The target was an SprT-like domain-containing protein from a Rhodospirillaceae bacterium.

Target sequence: MPATSSNGPAVAERRSGWRLGTVAEVAEEWLVADRLARAASLGAAYQDCLDSVVEADGRAAVQAGKAWPHDQRIVLHQELLKPGREEDRDSTFLHECAHILADRHYGKPCRHGPLWRATIVMLGELPTTHHEIPYLSRKAHASYIWTCVACGEEYPFVRKPRRRIRDCYCRHCGPDRGVLKQTVPA

Starting antibody Fv, numbered sequentially along each chain: VH: EVQLVESGGGLVQPGGSLRLSCAASGFSISSVWMHWVRQAPGKGLEWVASIYAGDGTTSYADSVKGRFTISADTSKNTAYLQMNSLRAEDTAVYYCARGPEEFDGIVFIKPLFLYWGQGTLVTVSS VL: DIQMTQSPSSLSASVGDRVTITCRASQSIDDDLAWYQQKPGKAPKLLIYSASSLQSGVPSRFSGSRSGTDFTLTISSLQPEDFATYYCQQYYNYTTATFGQGTKVEIK

Predicted structure:
């Protein structure tokens, strides 16, 4: 990633994220390489997918994940990397891999059409996964986050809550332990 | 529609016991604070007890602590007030009241009474 | 305990009058004050919460205000259906709630 100067008219092409590795490396680390290998029959498209770069990013413009099949690039939202979110993480990763596999194999943008659906089923995934990550959607657009000091649960809000934080408690921890504090991003 | 229906009031002798029920409909009692508020004949309102059925947290007025027990049965969507060692000054209409619903997994703790039942009369007299 | 002193204890007014009821807290309670209306033989009904916020479905002729520990309920133009007893209630502490003694509003 080229560093541009802070001084001048060159717009810094900033990436807020970091590289996780190639698809091959990430699939091995997350123990989904066997599922991805089900697409080995797609030949060159499979190899192109394995060589693709996976990044993590936390910026509000990034959804759960996005693929650029032509550029061999996948970006995943950093919230998917937190402990306890492995099912959402792996499903999103394979979903984006399916975009690279399908588009490169069939030589055209497949979006969520029949060719992509066939590809994602080959990987052992349901073709409708993105709407089941509600914490990600709120987190991406939140201006206020209230965090439980006992369990660490985050409660994101788009607008400032009408109730005062001190009058509220975390449902999971109760009124004595479930003390809330406002945390960044504001 | 939110409804609260109290029952179980009646005439009881001093030192006696009585159990009030508050049957709720239109919402789950596990997501709100439930309250009992009483009004002696010709007098004002007095808070008695509160429960959050979601975690079992309770609170009582000093005038009833040790004598009254608030409870909830979420499978019946019903709150209860067990009243023991009743005294003449416990004579009142007993209202069941509901607080604000939780929002996004966060509970508002303060006793604001958004919805009320129609009340049940308890008379403690020899 | 936080005591709520309500005044007047009763008043008489004509339809169309501006009516003001006051409630004083014995200590600071922030804006944690509610106003309720109770008609004879009926349960109380919430009118105002957070000192000045109008509950849904309550006519706009009702309003609330705060100055320090003094709270005011105002009915800008009294209607026949406003004949009732009005109570203030503090909810500053979660372990207690206390009400004022009530103000009976009678229509001439």
């Amino acid at each position: 990633m080229p560093a541009t100067s802070s001084n001048g008219p060159a717009v810094a092409e900033r990436r807020s994220g970091w590289r996780l590795g190639t698809v091959a490396e990430v699939a091995e680390e997350w123990l989904v390489a066997d599922r991805l290998a089900r697409a080995a029959s797609l030949g060159a498209a499979y190899q192109d997918c394995l060589d693709s770069v996976v990044e993590a990013d936390g910026r509000a413009a990034v959804q759960a994940g996005k693929a650029w099949p032509h550029d061999q690039r996948i970006v995943l939202h950093q919230e998917l990397l937190k402990p306890g979110r492995e099912e959402d993480r792996d499903s999103t990763f394979l979903h984006e891999c399916a975009h690279i596999l399908a588009d490169r194999h069939y030589g055209k943008p497949c979006r969520h059409g029949p060719l992509w659906r066939a590809t994602i089923v080959m990987l052992g995934e349901l073709p409708t996964t993105h709407h089941e990550i509600p914490y990600l959607s709120r987190k991406a657009h939140a201006s206020y986050i209230w965090t439980c000091v006992a369990c660490g649960e985050e409660y994101p809000f788009v607008r400032k809550p009408r109730r005062r934080i001190r009058d509220c408690y975390c449902r999971h921890c109760g009124p004595d332990r479930g003390v809330l504090k406002q945390t960044v991003p504001a | 529609e939110v409804q609260l229906v109290e029952s179980g009031g009646g005439l009881v002798q001093p030192g006696g016991s009585l159990r009030l029920s508050c049957a709720a409909s239109g919402f789950s009692i596990s997501s709100v604070w439930m309250h009992w508020v009483r009004q002696a004949p010709g007098k004002g309102l007095e808070w008695v007890a509160s429960i959050y059925a979601g975690d079992g947290t309770t609170s009582y007025a000093d005038s009833v602590k040790g004598r009254f027990t608030i409870s909830a049965d979420t499978s019946k969507n019903t709150a209860y007030l067990q009243m023991n060692s009743l005294r003449a000054e416990d004579t009142a209409v007993y209202y069941c009241a509901r607080g604000p619903e939780e929002f996004d997994g966060i509970v508002f703790i303060k006793p604001l009474f958004l919805y009320w039942g129609q009340g049940t009369l308890v008379t403690v007299s020899s | 305990d936080i005591q709520m002193t309500q005044s007047p204890s009763s008043l008489s007014a004509s339809v169309g009058d501006r009516v003001t009821i006051t409630c004083r807290a014995s200590q600071s309670i922030d804006d944690d004050l509610a106003w309720y209306q109770q008609k004879p033989g009926k349960a109380p009904k919430l009118l105002i919460y957070s000192a000045s916020s109008l509950q849904s479905g309550v006519p706009s002729r009702f309003s609330g205000s705060r100055s320090g520990t003094d709270f005011t309920l105002t009915i800008s133009s009294l209607q026949p259906e406003d004949f009732a007893t009005y109570y203030c209630q503090q909810y500053y502490n979660y372990t207690t709630a206390t009400f004022g003694q009530g103000t009976k509003v009678e229509i001439k």

All structures and effects on binding were computed from models of the interface, and none was measured.

## Step 1: VH G105L+I106L

In CDR-H3, VH G105 made a backbone-to-backbone hydrogen bond with target R171, and VH I106 packed against target W146, Y155, F157, C168 and L180. The G105L+I106L variant was predicted to bind far less strongly than the baseline, the starting design, and was discarded. It could not be placed reliably on the target. Added bulk at VH 105 or altered branching at VH 106 may have spoiled a close fit.

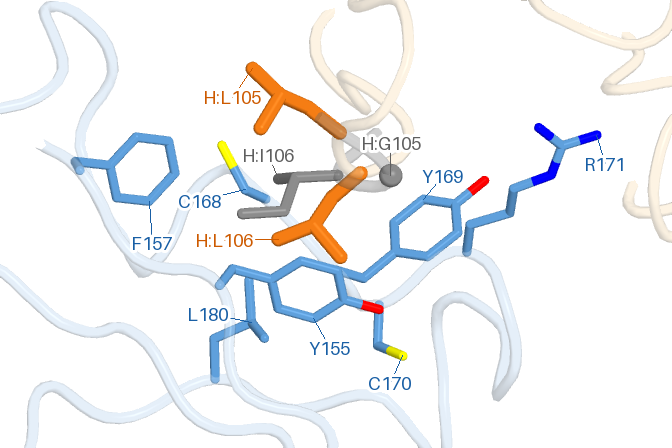
VH G105L+I106L overlaid on the baseline pose near target Y155, F157, C168 and R171, with old side chains gray, new ones orange and target residues blue. In every panel, a dashed line is a polar contact in that particular model; the text counts only contacts that most of the models share.

## Step 2: VH F103Y

VH F103, in CDR-H3, lay against target F157, R163 and C168. F103Y was expected to weaken the complex and was not kept. The binder shifted, and of those contacts the tyrosine retained only F157. The added hydroxyl may have been hard to accommodate where the phenylalanine ring had sat.

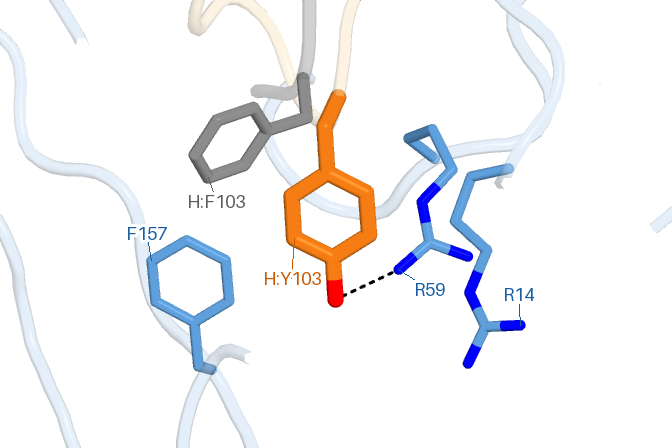
VH F103Y with target R14, R59 and F157, the baseline binder overlaid on the new pose.

## Step 3: VH G105L

VH G105, whose backbone bonded to target R171, was changed alone. In silico, affinity fell far below the baseline, and the change was rejected. Again no dependable pose emerged. Glycine permits tight turns and close backbone approach, either of which leucine could have obstructed. This change sufficed for a loss like that of step 1, leaving the effect of I106L unknown.

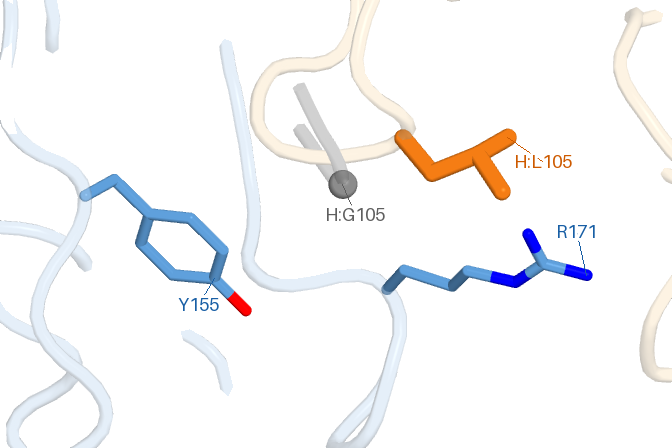
VH G105L overlaid on the baseline pose beside target Y155 and R171.

## Step 4: VH F108V

The ring of VH F108, in CDR-H3, rested on target R163 and D167. Swapping in valine gave a weaker predicted binder, so the baseline stood. The variant's placement was uncertain. A short, branched side chain probably could not replace the broad surface that an aromatic ring offers to an arginine.

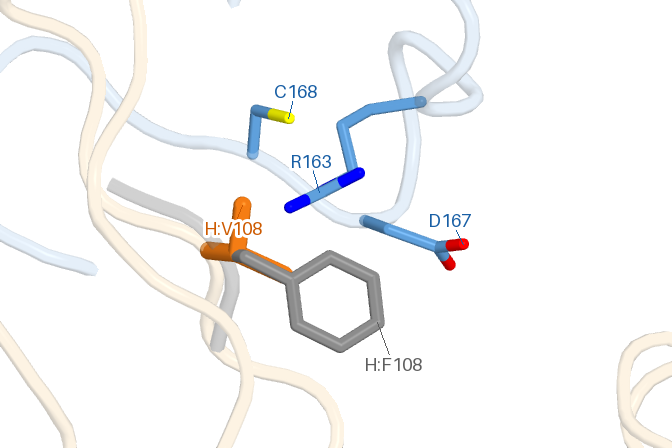
VH F108V with target R163, D167 and C168.

## Step 5: VL Y49F

The framework residue VL Y49 formed a hydrogen bond with target R162. Y49F was predicted to hurt binding and was dropped. The phenylalanine made no consistent target contact. Since it differs from tyrosine only by the hydroxyl, that group likely accounted for the loss.

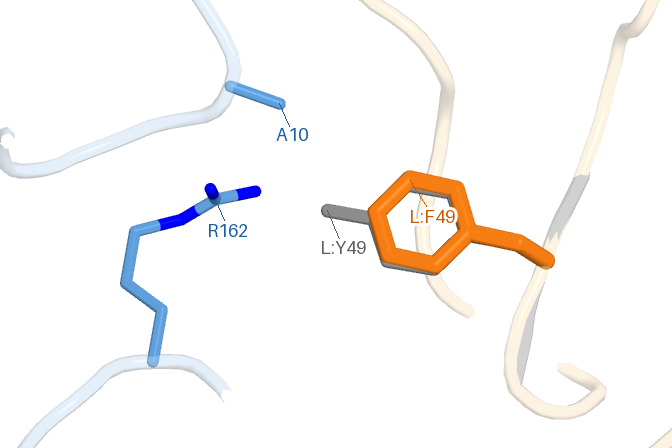
VL Y49F with target A10 and R162, the baseline binder overlaid on the new pose.

## Step 6: VL D30N+D32F

In CDR-L1, VL D30 formed salt bridges with target R164 and R166, while VL D32 paired with R164 but lay near the like-charged target D167. The D30N+D32F variant was computed to bind less strongly and was set aside.

In a shifted pose, VL N30 packed against and hydrogen-bonded to target D176, and VL F32 and Y92 met target P175. VH E101 gained a salt bridge with target R163, and VH F108 reached target C168. These gains apparently did not offset removing both acids from an arginine-rich surface, although neither change was tested alone.

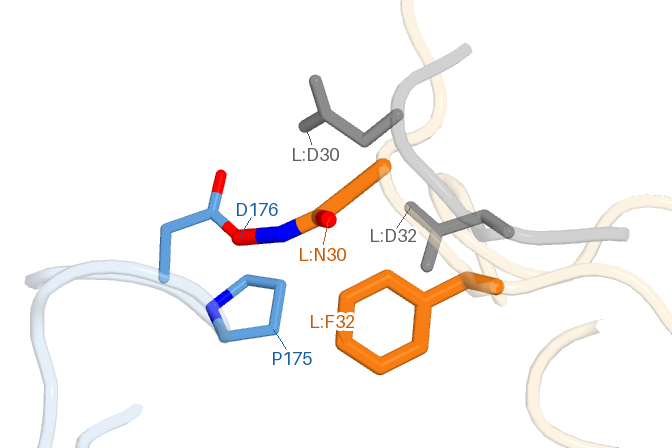
VL D30N+D32F with target P175 and D176, the baseline binder overlaid on the new pose.

## Step 7: VH I109K

VH I109, in CDR-H3, made a backbone hydrogen bond with target D167 and packed against target D167, Y169 and P175. I109K was expected to strengthen the complex and became the baseline.

The lysine gave up P175, kept the other contacts and added a hydrogen bond to the backbone of target R166. VH W33 also gained a hydrogen bond to target Y169. Lysine probably suited the site because its aliphatic stem could still pack while its amine reached a polar partner.

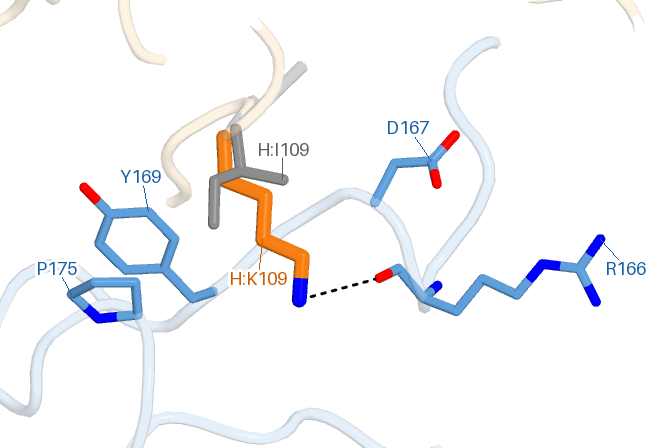
VH I109K with target R166, D167, Y169 and P175.

## Step 8: VH D55Y

VH D55, in CDR-H2, only grazed target Y169, G174 and P175. The computed affinity of D55Y declined relative to the baseline, and aspartate was retained. The tyrosine packed against target C173, G174 and P175, so the contacts did not explain the decline. Losing a negative charge near a basic surface may have contributed.

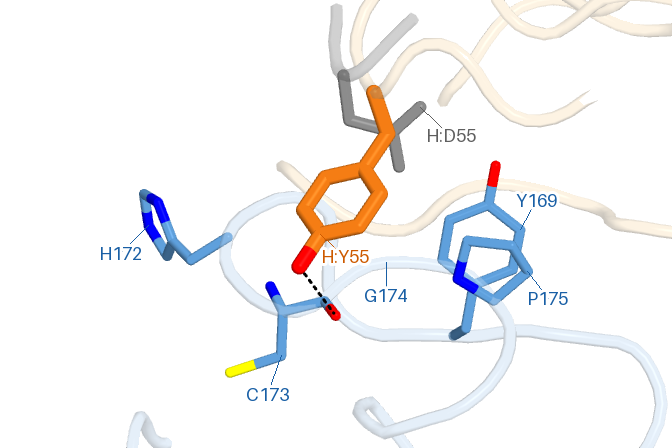
VH D55Y with target Y169, H172, C173, G174 and P175.

## Step 9: VH F103E+F108Y

In the baseline, VH F103 touched target W146, F157, P161, R163 and C168, and VH F108 lay on target R163 and D167. Introducing F103E+F108Y yielded a stronger predicted binder, and both changes were carried forward.

The pose moved, with VH E103 forming salt bridges to target R162 and R163 and packing against the latter. VH Y108 preserved the contacts of the phenylalanine, while VH D104 lost its packing on target F157. Charge pairing with the arginine loop plausibly outweighed the lost hydrophobic contact, but the gain could not be assigned to either change alone.

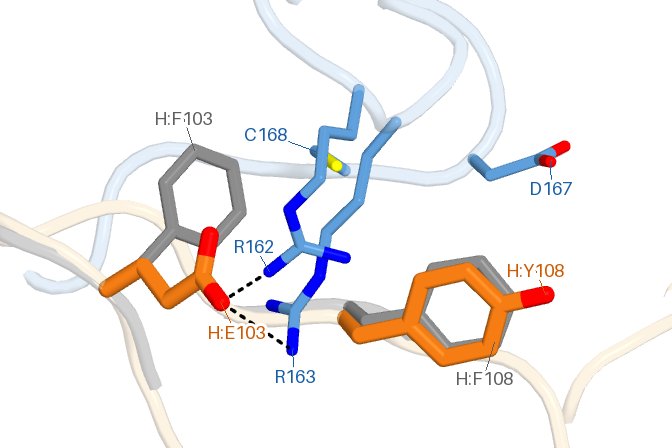
VH F103E+F108Y with target R162, R163, D167 and C168, the previous binder overlaid on the new pose.

## Step 10: VH G105P + VL Y94K

VH G105 bonded to the backbone of target R171, and VL Y94, in CDR-L3, packed on target P175 and hydrogen-bonded to target D176. Together the changes were predicted to hurt binding severely, and neither was kept.

No reliable pose was obtained. Proline restricts the backbone and lacks an amide hydrogen, so a glycine requirement would fit both this result and step 3. Loss of the VL Y94 ring could also have contributed.

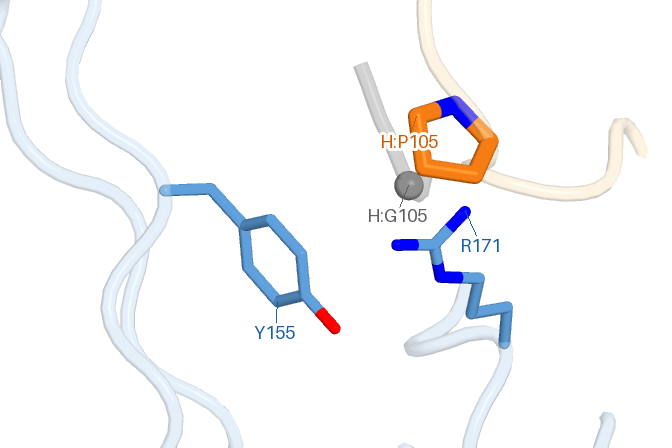
VH G105P overlaid on the baseline pose beside target Y155 and R171.

## Step 11: VH T57A

VH T57, in CDR-H2, sat against target P175. The T57A variant was predicted to bind less strongly, and the baseline was unchanged. Alanine still touched P175 in a shifted pose, and VH W33 gained packing on target Y169. The contacts offered no clear cause, though the larger threonine may have supported the original orientation better.

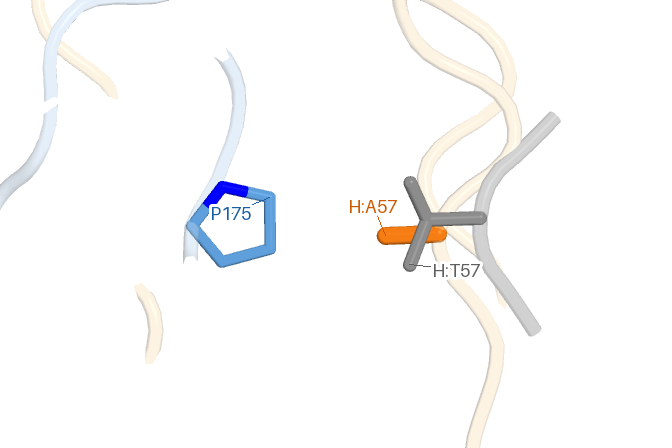
VH T57A with target P175.

## Step 12: VH G54Y

VH G54, in CDR-H2, had no persistent contact with the target. G54Y was expected to strengthen the complex and was adopted as the baseline. The new ring packed against target R171, which VH E102 and V107 also engaged. Aromatic rings pair well with arginine side chains, and this one probably added contact area without displacing existing partners.

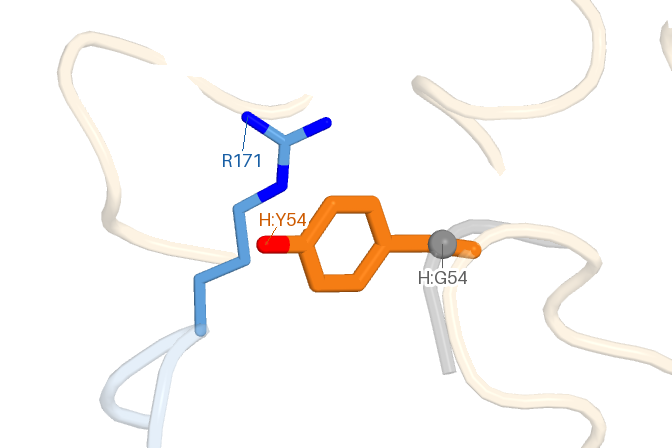
VH G54Y with target R171.

## Step 13: VH I106H

VH I106 was seated against target W146, Y155, F157 and C168. In silico, the affinity of I106H dropped far below the baseline, and the variant was discarded. The binder moved, and histidine kept W146 and F157 but lost Y155 and C168. A flat, polar imidazole was probably a poor match for this hydrophobic patch on the target's strands.

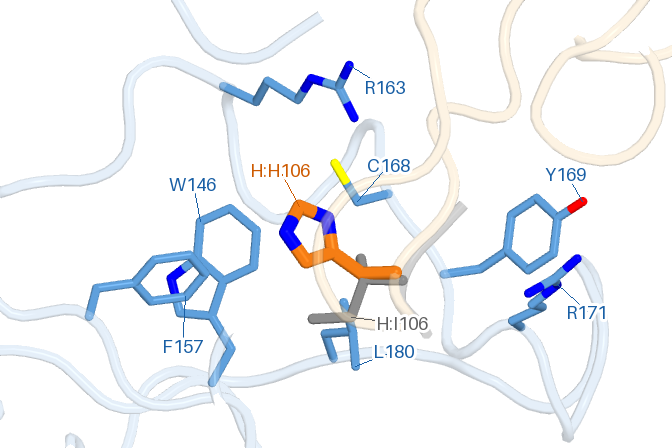
VH I106H with target W146, F157, C168 and neighboring residues, the baseline binder overlaid on the new pose.

## Step 14: VH E103Y

VH E103 formed salt bridges with target R162 and R163 and packed on R163. Substituting tyrosine left a weaker predicted binder, so glutamate stayed.

As in step 2, the pose shifted and the tyrosine packed only on target F157. VH D104 gained a salt bridge with target R138, but the hydrogen bonds from VH W33 to target Y169 and from VH E101 to target R163 disappeared. Although VH K110 moved away from the like-charged target R166, this apparently did not compensate. Unlike phenylalanine or glutamate, tyrosine seemed unable to hold R163 from this position.

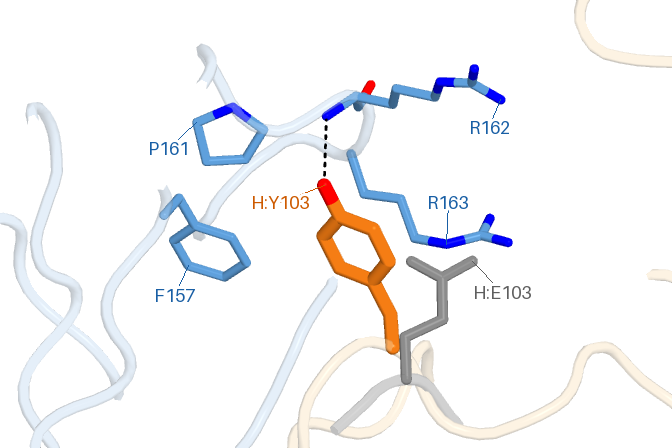
VH E103Y with target F157, P161, R162 and R163.

## Step 15: VH Y54N+V107I

VH Y54 lay on target R171. VH V107, in CDR-H3, packed against target Y169 and R171 and made a backbone hydrogen bond with Y169. The pair of changes was predicted to impair binding greatly and was rejected.

The asparagine scarcely reached R171, whereas the isoleucine kept the valine's contacts. The pose shifted, costing VH E103 its salt bridge with target R162 and its packing on target R163. Loss of the ring was consistent with step 12, but crowding by the larger isoleucine could not be excluded.

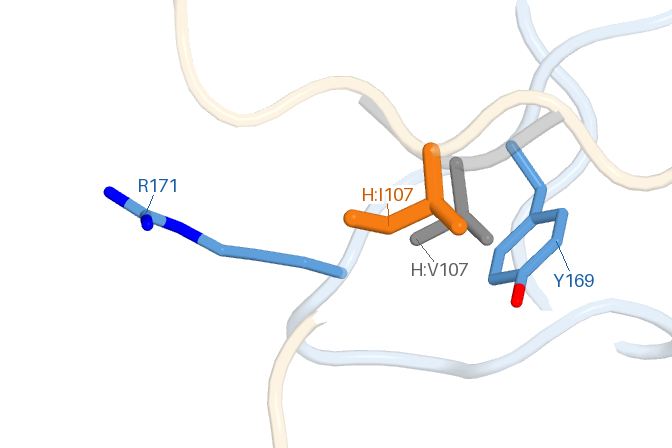
VH V107I with target Y169 and R171.

## Step 16: VH D104N

VH D104, in CDR-H3, made only marginal contact with target R138 and Y155. The D104N variant was computed to bind less strongly and was not retained.

In a shifted pose, the asparagine hydrogen-bonded to target R138 and the backbone of target P156, and packed on target F157. VH Y52 also gained contact with target Y169. These additions left the loss unexplained, although removing an acid may have reduced attraction to nearby arginines.

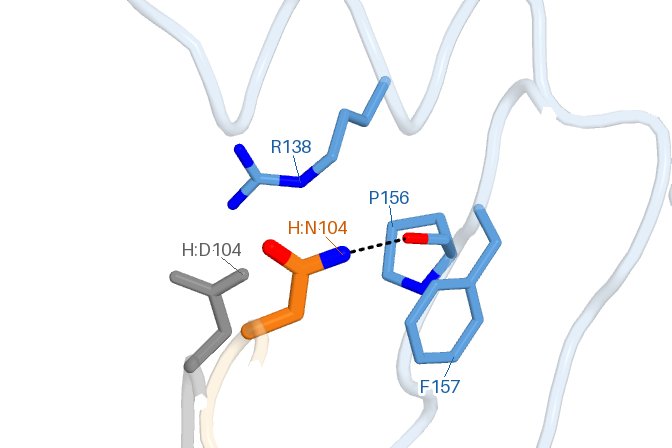
VH D104N with target R138, P156 and F157.

## Final design and favored features

The best design was the step 12 baseline, carrying VH G54Y+F103E+F108Y+I109K. It was predicted to bind far better than the starting design, with a confidently modelled interface.

Final sequence: VH: EVQLVESGGGLVQPGGSLRLSCAASGFSISSVWMHWVRQAPGKGLEWVASIYAYDGTTSYADSVKGRFTISADTSKNTAYLQMNSLRAEDTAVYYCARGPEEEDGIVYKKPLFLYWGQGTLVTVSS VL: DIQMTQSPSSLSASVGDRVTITCRASQSIDDDLAWYQQKPGKAPKLLIYSASSLQSGVPSRFSGSRSGTDFTLTISSLQPEDFATYYCQQYYNYTTATFGQGTKVEIK

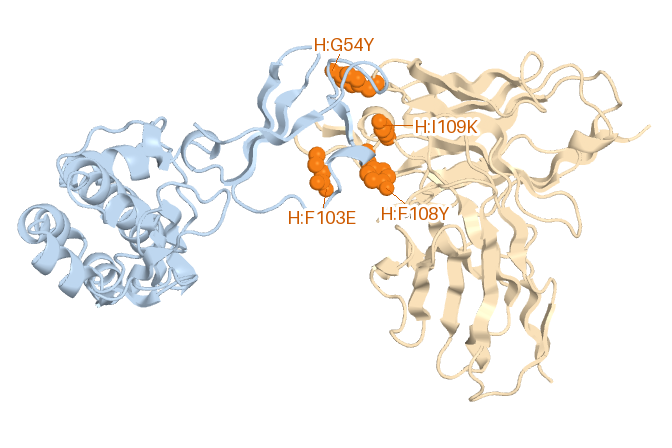
The final complex, with the target pale blue, the binder pale orange and side chains differing from the start as orange spheres.

The predictions favored an interface built on CDR-H3, with the backbone of VH 105, 107 and 109 hydrogen-bonded to target R171, Y169 and D167, respectively. The preferred residues were glycine at VH 105, isoleucine at VH 106 for the hydrophobic patch around target F157, an aromatic ring at VH 108 against target R163, and lysine at VH 109.

Around this core, the models favored acids facing the target's arginines: VH E102 at R171, VH E103 (introduced with Y108) at R162 and R163, and VL D30 and D32 at R166 and R164. Tyrosine at VH 54 added packing on target R171, and VL Y49, VH T57 and the aspartates at VH 55 and 104 each outperformed the replacement tried.

The predictions argued most strongly against replacing VH G105, placing histidine at VH 106, and the combinations VH G105P + VL Y94K and VH Y54N+V107I. They also disfavored tyrosine at VH 103, valine at VH 108, and giving up acidic residues for neutral ones, even where new contacts formed.